Interface mutations in a nanobody against a Centruroides receptor

The target is fibroblast growth factor receptor 1-A-like from Centruroides, possibly a single domain of it: MQLKYLIRWTTLTTLFVLVASSNDVPKVEPFNFQRRVPIGEKTIATCLVVSSNGPLTFKWLKDGETMTENTNIRIKQEKDYSFMVIEHAVTDDQGNYTCVVTNNFGSDSYTAQLLVEGLV

The starting binder is a nanobody (VHH): QVQLQESGGGLVQPGGSLRLSCIASGRTLSILSMGWFRQVPGKERTFVSGIFLPIDDTYYVNSVKGRFTISRDRAKNTVYLQMNSLKPEDTAVYYCAAGHGYNSWRYWGQGTQVTVSS

Co-folded model of the target and the binder:
Amino acid sequence: MQLKYLIRWTTLTTLFVLVASSNDVPKVEPFNFQRRVPIGEKTIATCLVVSSNGPLTFKWLKDGETMTENTNIRIKQEKDYSFMVIEHAVTDDQGNYTCVVTNNFGSDSYTAQLLVEGLV
Amino acid sequence: QVQLQESGGGLVQPGGSLRLSCIASGRTLSILSMGWFRQVPGKERTFVSGIFLPIDDTYYVNSVKGRFTISRDRAKNTVYLQMNSLKPEDTAVYYCAAGHGYNSWRYWGQGTQVTVSS
């Protein structure tokens, strides 16, 4: 069997699978914070997948690092979405927040910037 | 596609009350916020009140705090705005709004007129 025919047949099969897999990969709806969040105010980021293909896993990152819950930051997960609540925004909450969503077929992510105003 | 239909507007005297209703229909499973805006002719729509449905978190513009209450029916895609102690400056067309995230507004109703006058 010539390697050229094997590669072409594999490529056609791979293309078909990739097209089917890209339709099955979760798609995160874009989200944003309020333009500027005043110090002390609540804000919530919502990571939604409108069409889900099996169980979803959600992960939140701040500036590339996995987020940890505390008394001010709470993360909730439901079937098709996750949300992260910042109860009272402080300047250290400023940064880039990424939601990563994974199913058996792949992952998608979206990043939004939180800006916190110093005014009271 | 989501459709929003307001009802409950009308004419009321200063100090009176009205209750607005908004029924959402269509592809509502991904609606996570609902709320109310209002518009005086010649001006931009301004935020009045919102509710983040997953946790029933409610929030208001300062000028209506203590007078207006947003709520929703647990079994339905319906939100309400109870408006008490109405003032002439509350006169506006009130629009229901909905969206896919916190404080996010993508779908809009046609509006219901609220007039506060003697």

The site spans target strands bearing Ile44, Thr46, Leu48, Tyr81 and Phe83, and loops that include Glu29, Phe33, Gln34, Lys42, Val50, Lys79 and Asp80. The nanobody approaches it with all three complementarity-determining regions (CDRs). Numbering runs sequentially along each chain and follows no antibody scheme. All structures and binding outcomes here are computed, not measured. Mutations are always in the binder, and each design is made from and compared with the best so far, called the reference.

1. Leu29Arg alters a CDR1 residue with no stable target contact. This design is predicted to match the reference, which remains the starting nanobody. Arg29 forms a salt bridge with target Asp80, but the cost of desolvating the charges may cancel the gain.

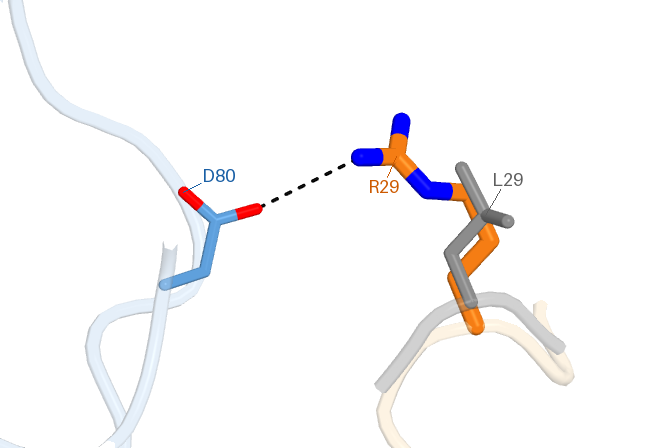
Leu29Arg is shown with the old side chain in gray, the new one in orange and target Asp80 in blue. These views use one predicted model apiece and draw its polar contacts as dashes; the text follows the consensus of the predictions, so the two can differ.

2. Phe52Leu replaces a CDR2 ring that rests against target Ile44 and Phe83. The mutation makes for a far worse predicted binder. The variant cannot be placed reliably on the target, so its contacts are unknown; leucine may be too small or the wrong shape to replace the ring.

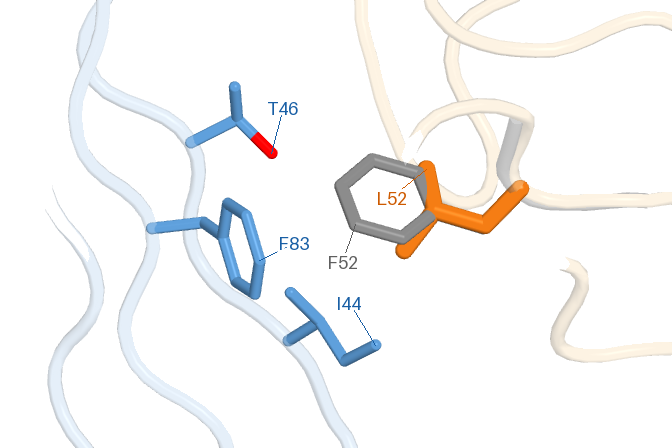
Phe52Leu is superimposed on the reference pose beside target Ile44, Thr46 and Phe83.

3. Ser30Phe enlarges a CDR1 residue that only grazes target Leu48 and Val50. The predicted result is improved binding, and this design becomes the reference. Phe30 lies against both residues and target Asp80, probably burying nonpolar surface that serine leaves open.

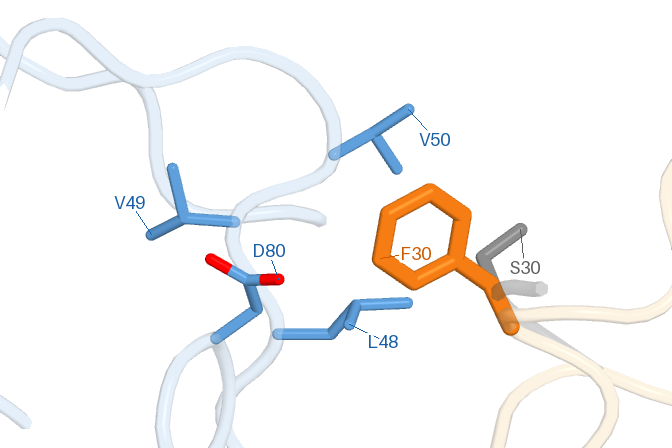
Ser30Phe is shown with target Leu48, Val49, Val50 and Asp80.

4. Tyr102Gln replaces a CDR3 aromatic residue in contact with target Ile44. The design is predicted to underperform the reference. Gln102 still touches Ile44 and adds a hydrogen bond to its backbone, which in this background may not repay the loss of the ring.

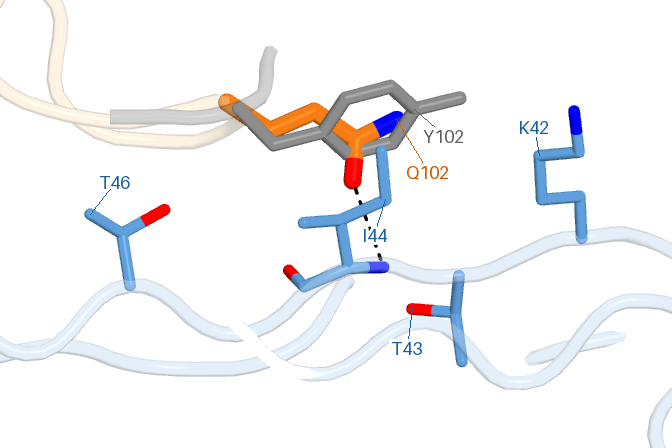
Tyr102Gln is shown with target Lys42, Thr43, Ile44 and Thr46.

5. Asp57Tyr changes a CDR2 residue that lies against target Lys42 and forms a salt bridge with it. The mutation makes for a better predicted binder and joins Phe30 in the reference. Tyr57 keeps the contact without the charge pair, suggesting that a ring along the lysine's hydrocarbon chain is worth more here than the salt bridge.

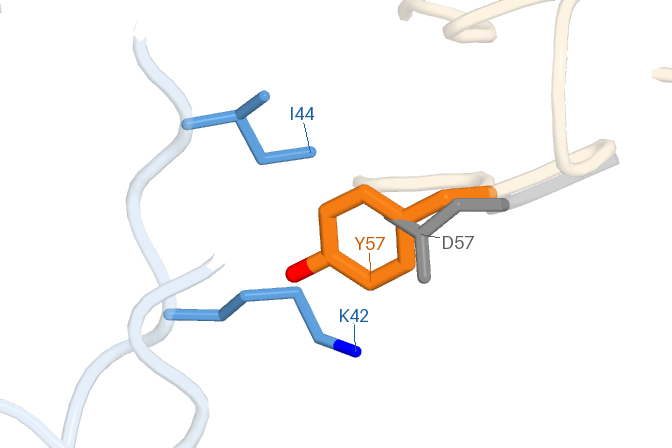
Asp57Tyr is shown with target Lys42 and Ile44.

6. His100Tyr alters a CDR3 residue that touches target Leu48. Predicted binding is essentially unaffected, and the reference stands. Tyr100 also reaches target Glu29 and Val50, but this broader contact brings no evident gain by itself.

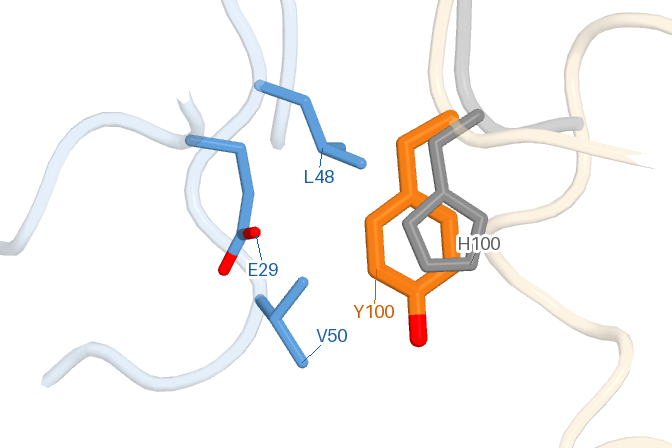
His100Tyr is shown with target Glu29, Leu48 and Val50.

7. Tyr102Gln now enters a reference carrying Tyr57, in which Tyr102 touches target Ile44 and makes a backbone hydrogen bond to target Thr46. The design is predicted to match the reference and is not retained. Gln102 again contacts Ile44 and bonds to its backbone, while binder Tyr57 reaches Ile44 and binder Asn103 meets target Phe33 and bonds to its backbone. These neighboring gains may explain why glutamine is now tolerated.

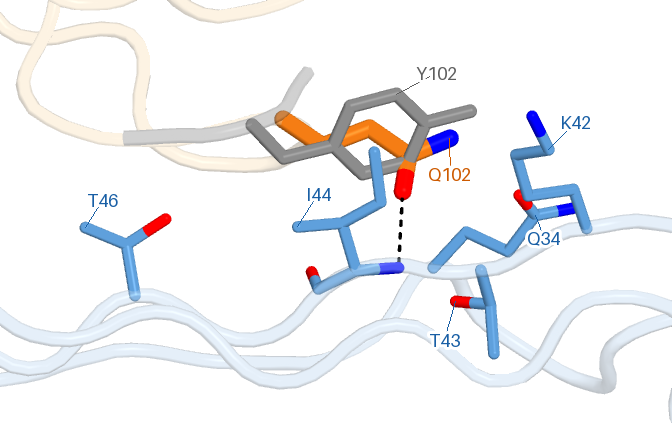
Tyr102Gln is shown with target Gln34, Lys42, Thr43, Ile44 and Thr46.

8. Tyr102Phe removes the hydroxyl from the same residue beside target Ile44 and Thr46. This makes for an essentially unchanged binder in the prediction, and tyrosine stays. Phe102 preserves both interactions and also touches target Gln34, so the hydroxyl appears dispensable.

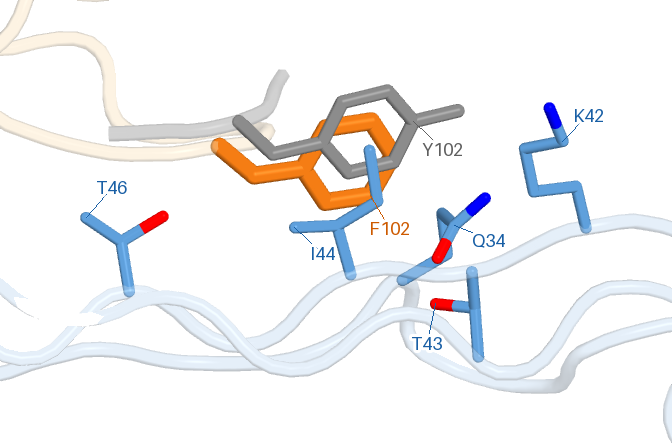
Tyr102Phe is shown with target Gln34, Lys42, Thr43, Ile44 and Thr46.

9. Pro54Ala changes a CDR2 residue seated against target Tyr81 and Phe83. The predicted result is poorer binding. Ala54 retains only Phe83, binder Phe52 loses its own contact with that ring, and binder Tyr102 loses its bond to target Thr46. Binder Tyr57 gains target Ile44, and binder His100 gains hydrogen bonds to target Pro30 and Thr46, apparently without compensating. Proline probably both fills space and shapes the loop.

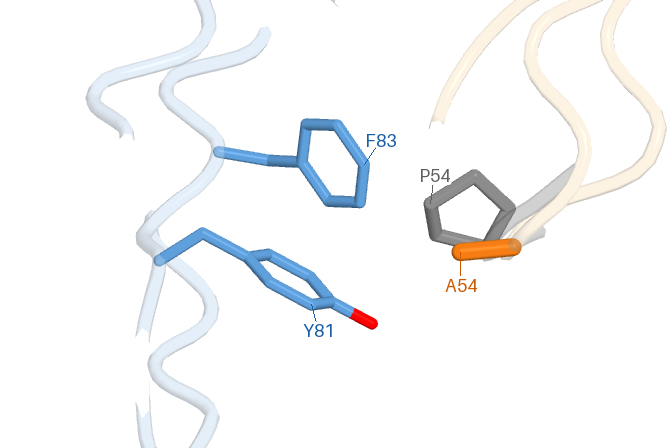
Pro54Ala is shown with target Tyr81 and Phe83.

10. Phe52Met puts a flexible chain in place of the ring that meets target Ile44 and Phe83. The design is predicted to underperform the reference by a wide margin. Met52 touches target Thr46 and Phe83 but leaves Ile44. Together with the leucine variant, this suggests that the position needs aromatic shape as well as hydrophobicity.

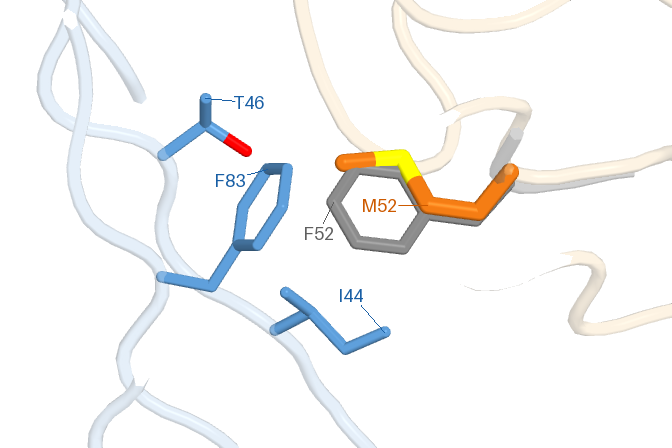
Phe52Met is shown with target Ile44, Thr46 and Phe83.

11. Tyr102Ala truncates the residue that engages target Ile44 and Thr46. The mutation makes for a worse predicted binder. Ala102 keeps both interactions, and binder Tyr57, His100 and Asn103 gain contacts with target Ile44, Glu29 and Gln34, respectively. The contacts do not explain the decline, though a methyl group presumably buries less surface.

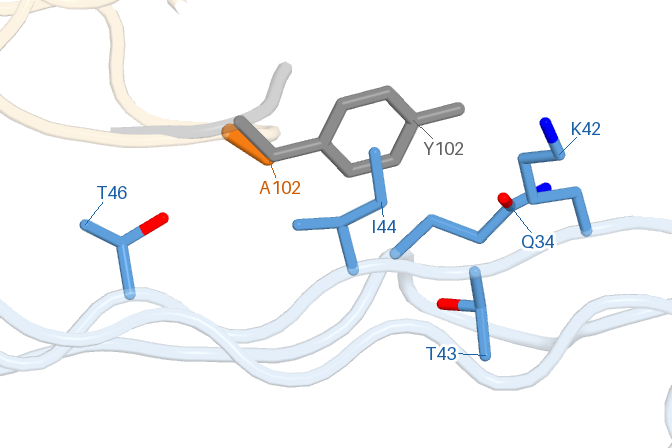
Tyr102Ala is shown with target Gln34, Lys42, Thr43, Ile44 and Thr46.

12. Phe52Gln/Pro54Ile/Gly101Gln changes two CDR2 residues that together cover target Ile44, Tyr81 and Phe83, and a CDR3 glycine that skims target Thr46. The predicted result is much poorer binding. No reliable binding geometry emerges. Earlier designs make the loss of Phe52 a plausible cause, but the three effects cannot be separated.

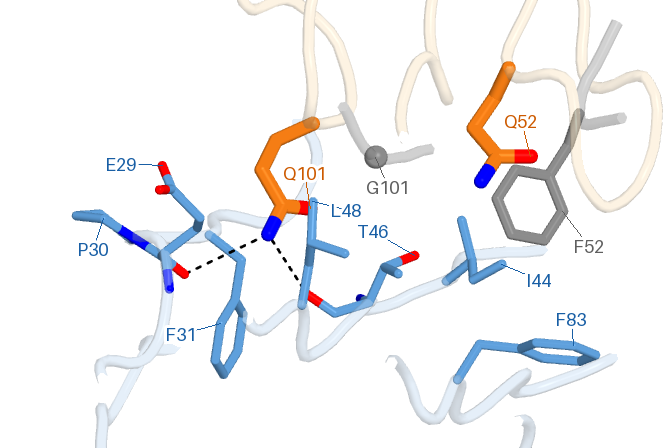
Gly101Gln and Phe52Gln are shown with target residues including Pro30, Ile44, Thr46 and Phe83.

13. Tyr102Met places an unbranched chain at the position that meets target Ile44 and Thr46. The design is predicted to match the reference, which is kept. Met102 lies against target Thr43 and Ile44 without the Thr46 bond, while binder Tyr57, His100 and Asn103 pick up target Ile44, Glu29 and Phe33, respectively. In this background, sufficient size seems to matter more than aromaticity.

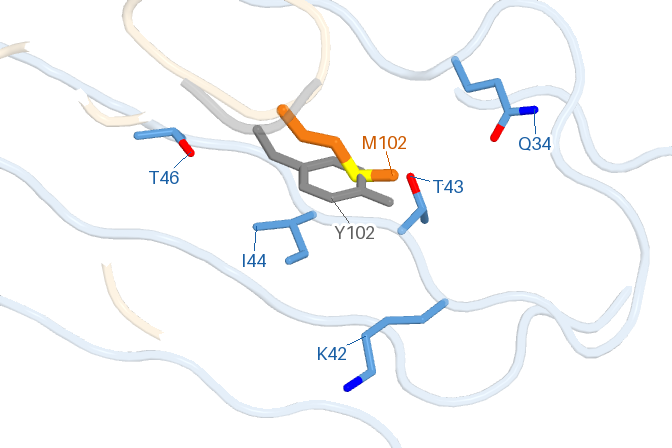
Tyr102Met is shown with target Gln34, Lys42, Thr43, Ile44 and Thr46.

14. Tyr57Asp/His100Arg/Tyr102Phe alters the residues touching target Lys42, Leu48 and Ile44, respectively. The combination makes for a far worse predicted binder. Asp57 forms salt bridges with target Lys42 and Arg74, and Arg100 with target Glu29, but the nanobody shifts. Binder Thr58 and Tyr59 engage Lys42, Phe102 lacks the bond to target Thr46, and binder Phe30 loses target Leu48, Val50 and Asp80. The new interactions probably cannot replace that packing, although no single mutation can be blamed for the shift.

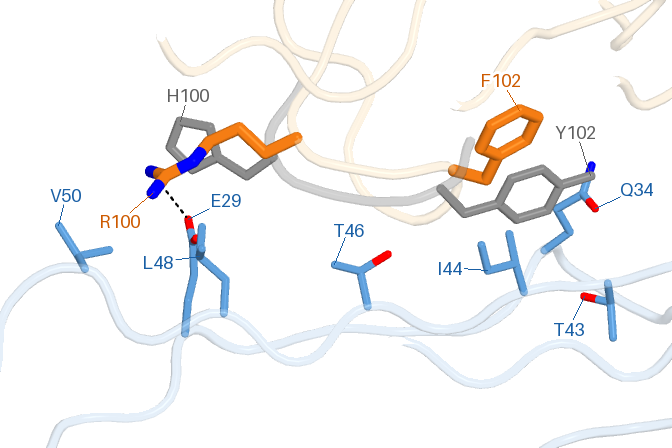
Tyr102Phe and His100Arg are shown with target residues including Glu29, Ile44, Thr46 and Leu48.

15. Leu29Arg/His100Tyr/Tyr102Gln changes a leucine without stable contacts, a histidine on target Leu48 and a tyrosine at target Ile44 and Thr46. The predicted result is improved binding, and all three enter the reference. Arg29 pairs with target Asp80 despite the nearby positive charge of target Lys79, and Tyr100 spans target Glu29, Leu48 and Val50. Gln102 hydrogen-bonds to target Gln34 and the Ile44 backbone, while binder Tyr57 gains Ile44 and binder Asn103 engages target Phe33. None of these mutations helps alone, so small contributions may be adding up or reinforcing one another.

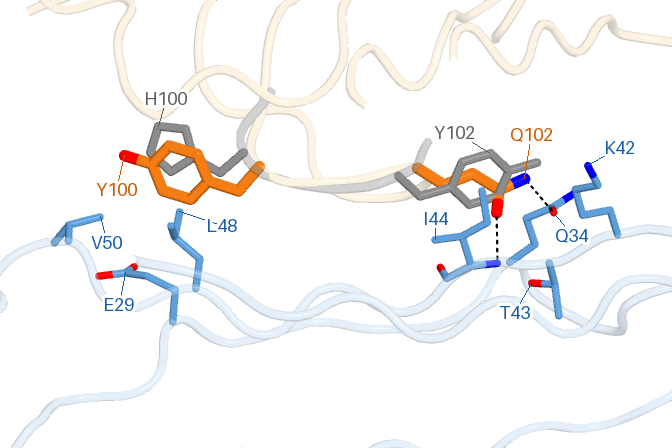
Tyr102Gln and His100Tyr are shown with target residues including Glu29, Gln34, Ile44, Leu48 and Val50.

16. Gly101His adds a side chain where CDR3 only brushes target Thr46. The design is predicted to underperform the reference. His101 contacts target Phe31 and Thr46 and bonds to the target backbone at Pro30 and Thr46. However, binder Gln102 loses its bond to target Gln34, and binder Asn103 its packing against target Phe33, suggesting that the added bulk displaces its neighbors.

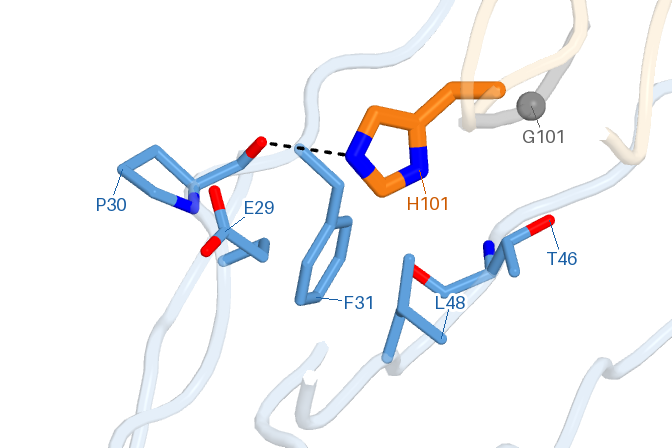
Gly101His is shown with target Glu29, Pro30, Phe31, Thr46 and Leu48.

17. Phe30Leu/Leu32Phe/Tyr57Ile alters three contact residues: the first covers target Leu48, Val50 and Asp80, the second, also in CDR1, target Tyr81, and the third target Lys42 and Ile44. The combination makes for a far worse predicted binder. The model finds no dependable placement. Losing two rings or crowding Tyr81 could be responsible, but neither is tested alone.

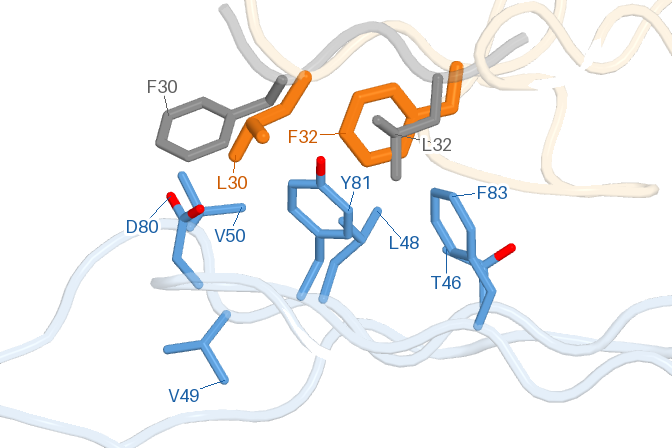
Phe30Leu and Leu32Phe are shown with target residues including Leu48, Val50, Asp80 and Tyr81.

18. Arg29Tyr replaces the arginine that pairs with target Asp80 near target Lys79. Predicted binding is essentially unaffected, and arginine stays. Tyr29 hydrogen-bonds to Asp80, while binder Pro54 loses contact with target Tyr81. Relief of the repulsion from Lys79 may offset the lost interactions.

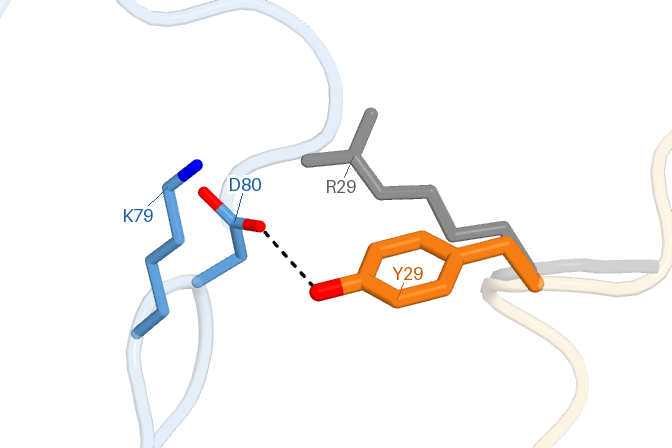
Arg29Tyr is shown with target Lys79 and Asp80.

The best overall is design 15, which carries Leu29Arg/Ser30Phe/Asp57Tyr/His100Tyr/Tyr102Gln and is predicted to bind far better than the starting nanobody: QVQLQESGGGLVQPGGSLRLSCIASGRTRFILSMGWFRQVPGKERTFVSGIFLPIDYTYYVNSVKGRFTISRDRAKNTVYLQMNSLKPEDTAVYYCAAGYGQNSWRYWGQGTQVTVSS

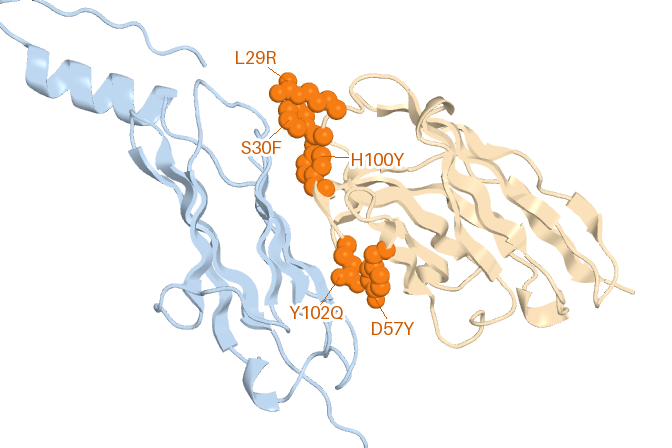
The final complex is shown with the target in pale blue, the binder in pale orange and the side chains that differ from the start as orange spheres.

The predictions favor a binder that covers this site's nonpolar surface with rings. In CDR2, this means Phe52 against target Ile44 and Phe83, Pro54 against target Tyr81 and Phe83, and tyrosine in preference to aspartate at position 57, along target Lys42. In CDR1, it means Phe30 over target Leu48 and Val50. Binder Leu32 and Ile55 complete the packing, and binder Lys65 and Arg106 form salt bridges with target Glu41 and Glu29, though their individual contributions are untested.

Around this core, the predictions favor binder Arg29, Tyr100 and Gln102 as a set, reaching target Asp80, the Leu48 patch and Gln34, respectively. Binder position 29 is permissive, position 102 accepts several medium or large side chains depending on the background, and position 101 does better as glycine than as histidine. The changes to avoid are removing the ring at position 52, trimming position 54 or 102 to alanine, and adding salt bridges or hydrogen bonds at the expense of existing packing.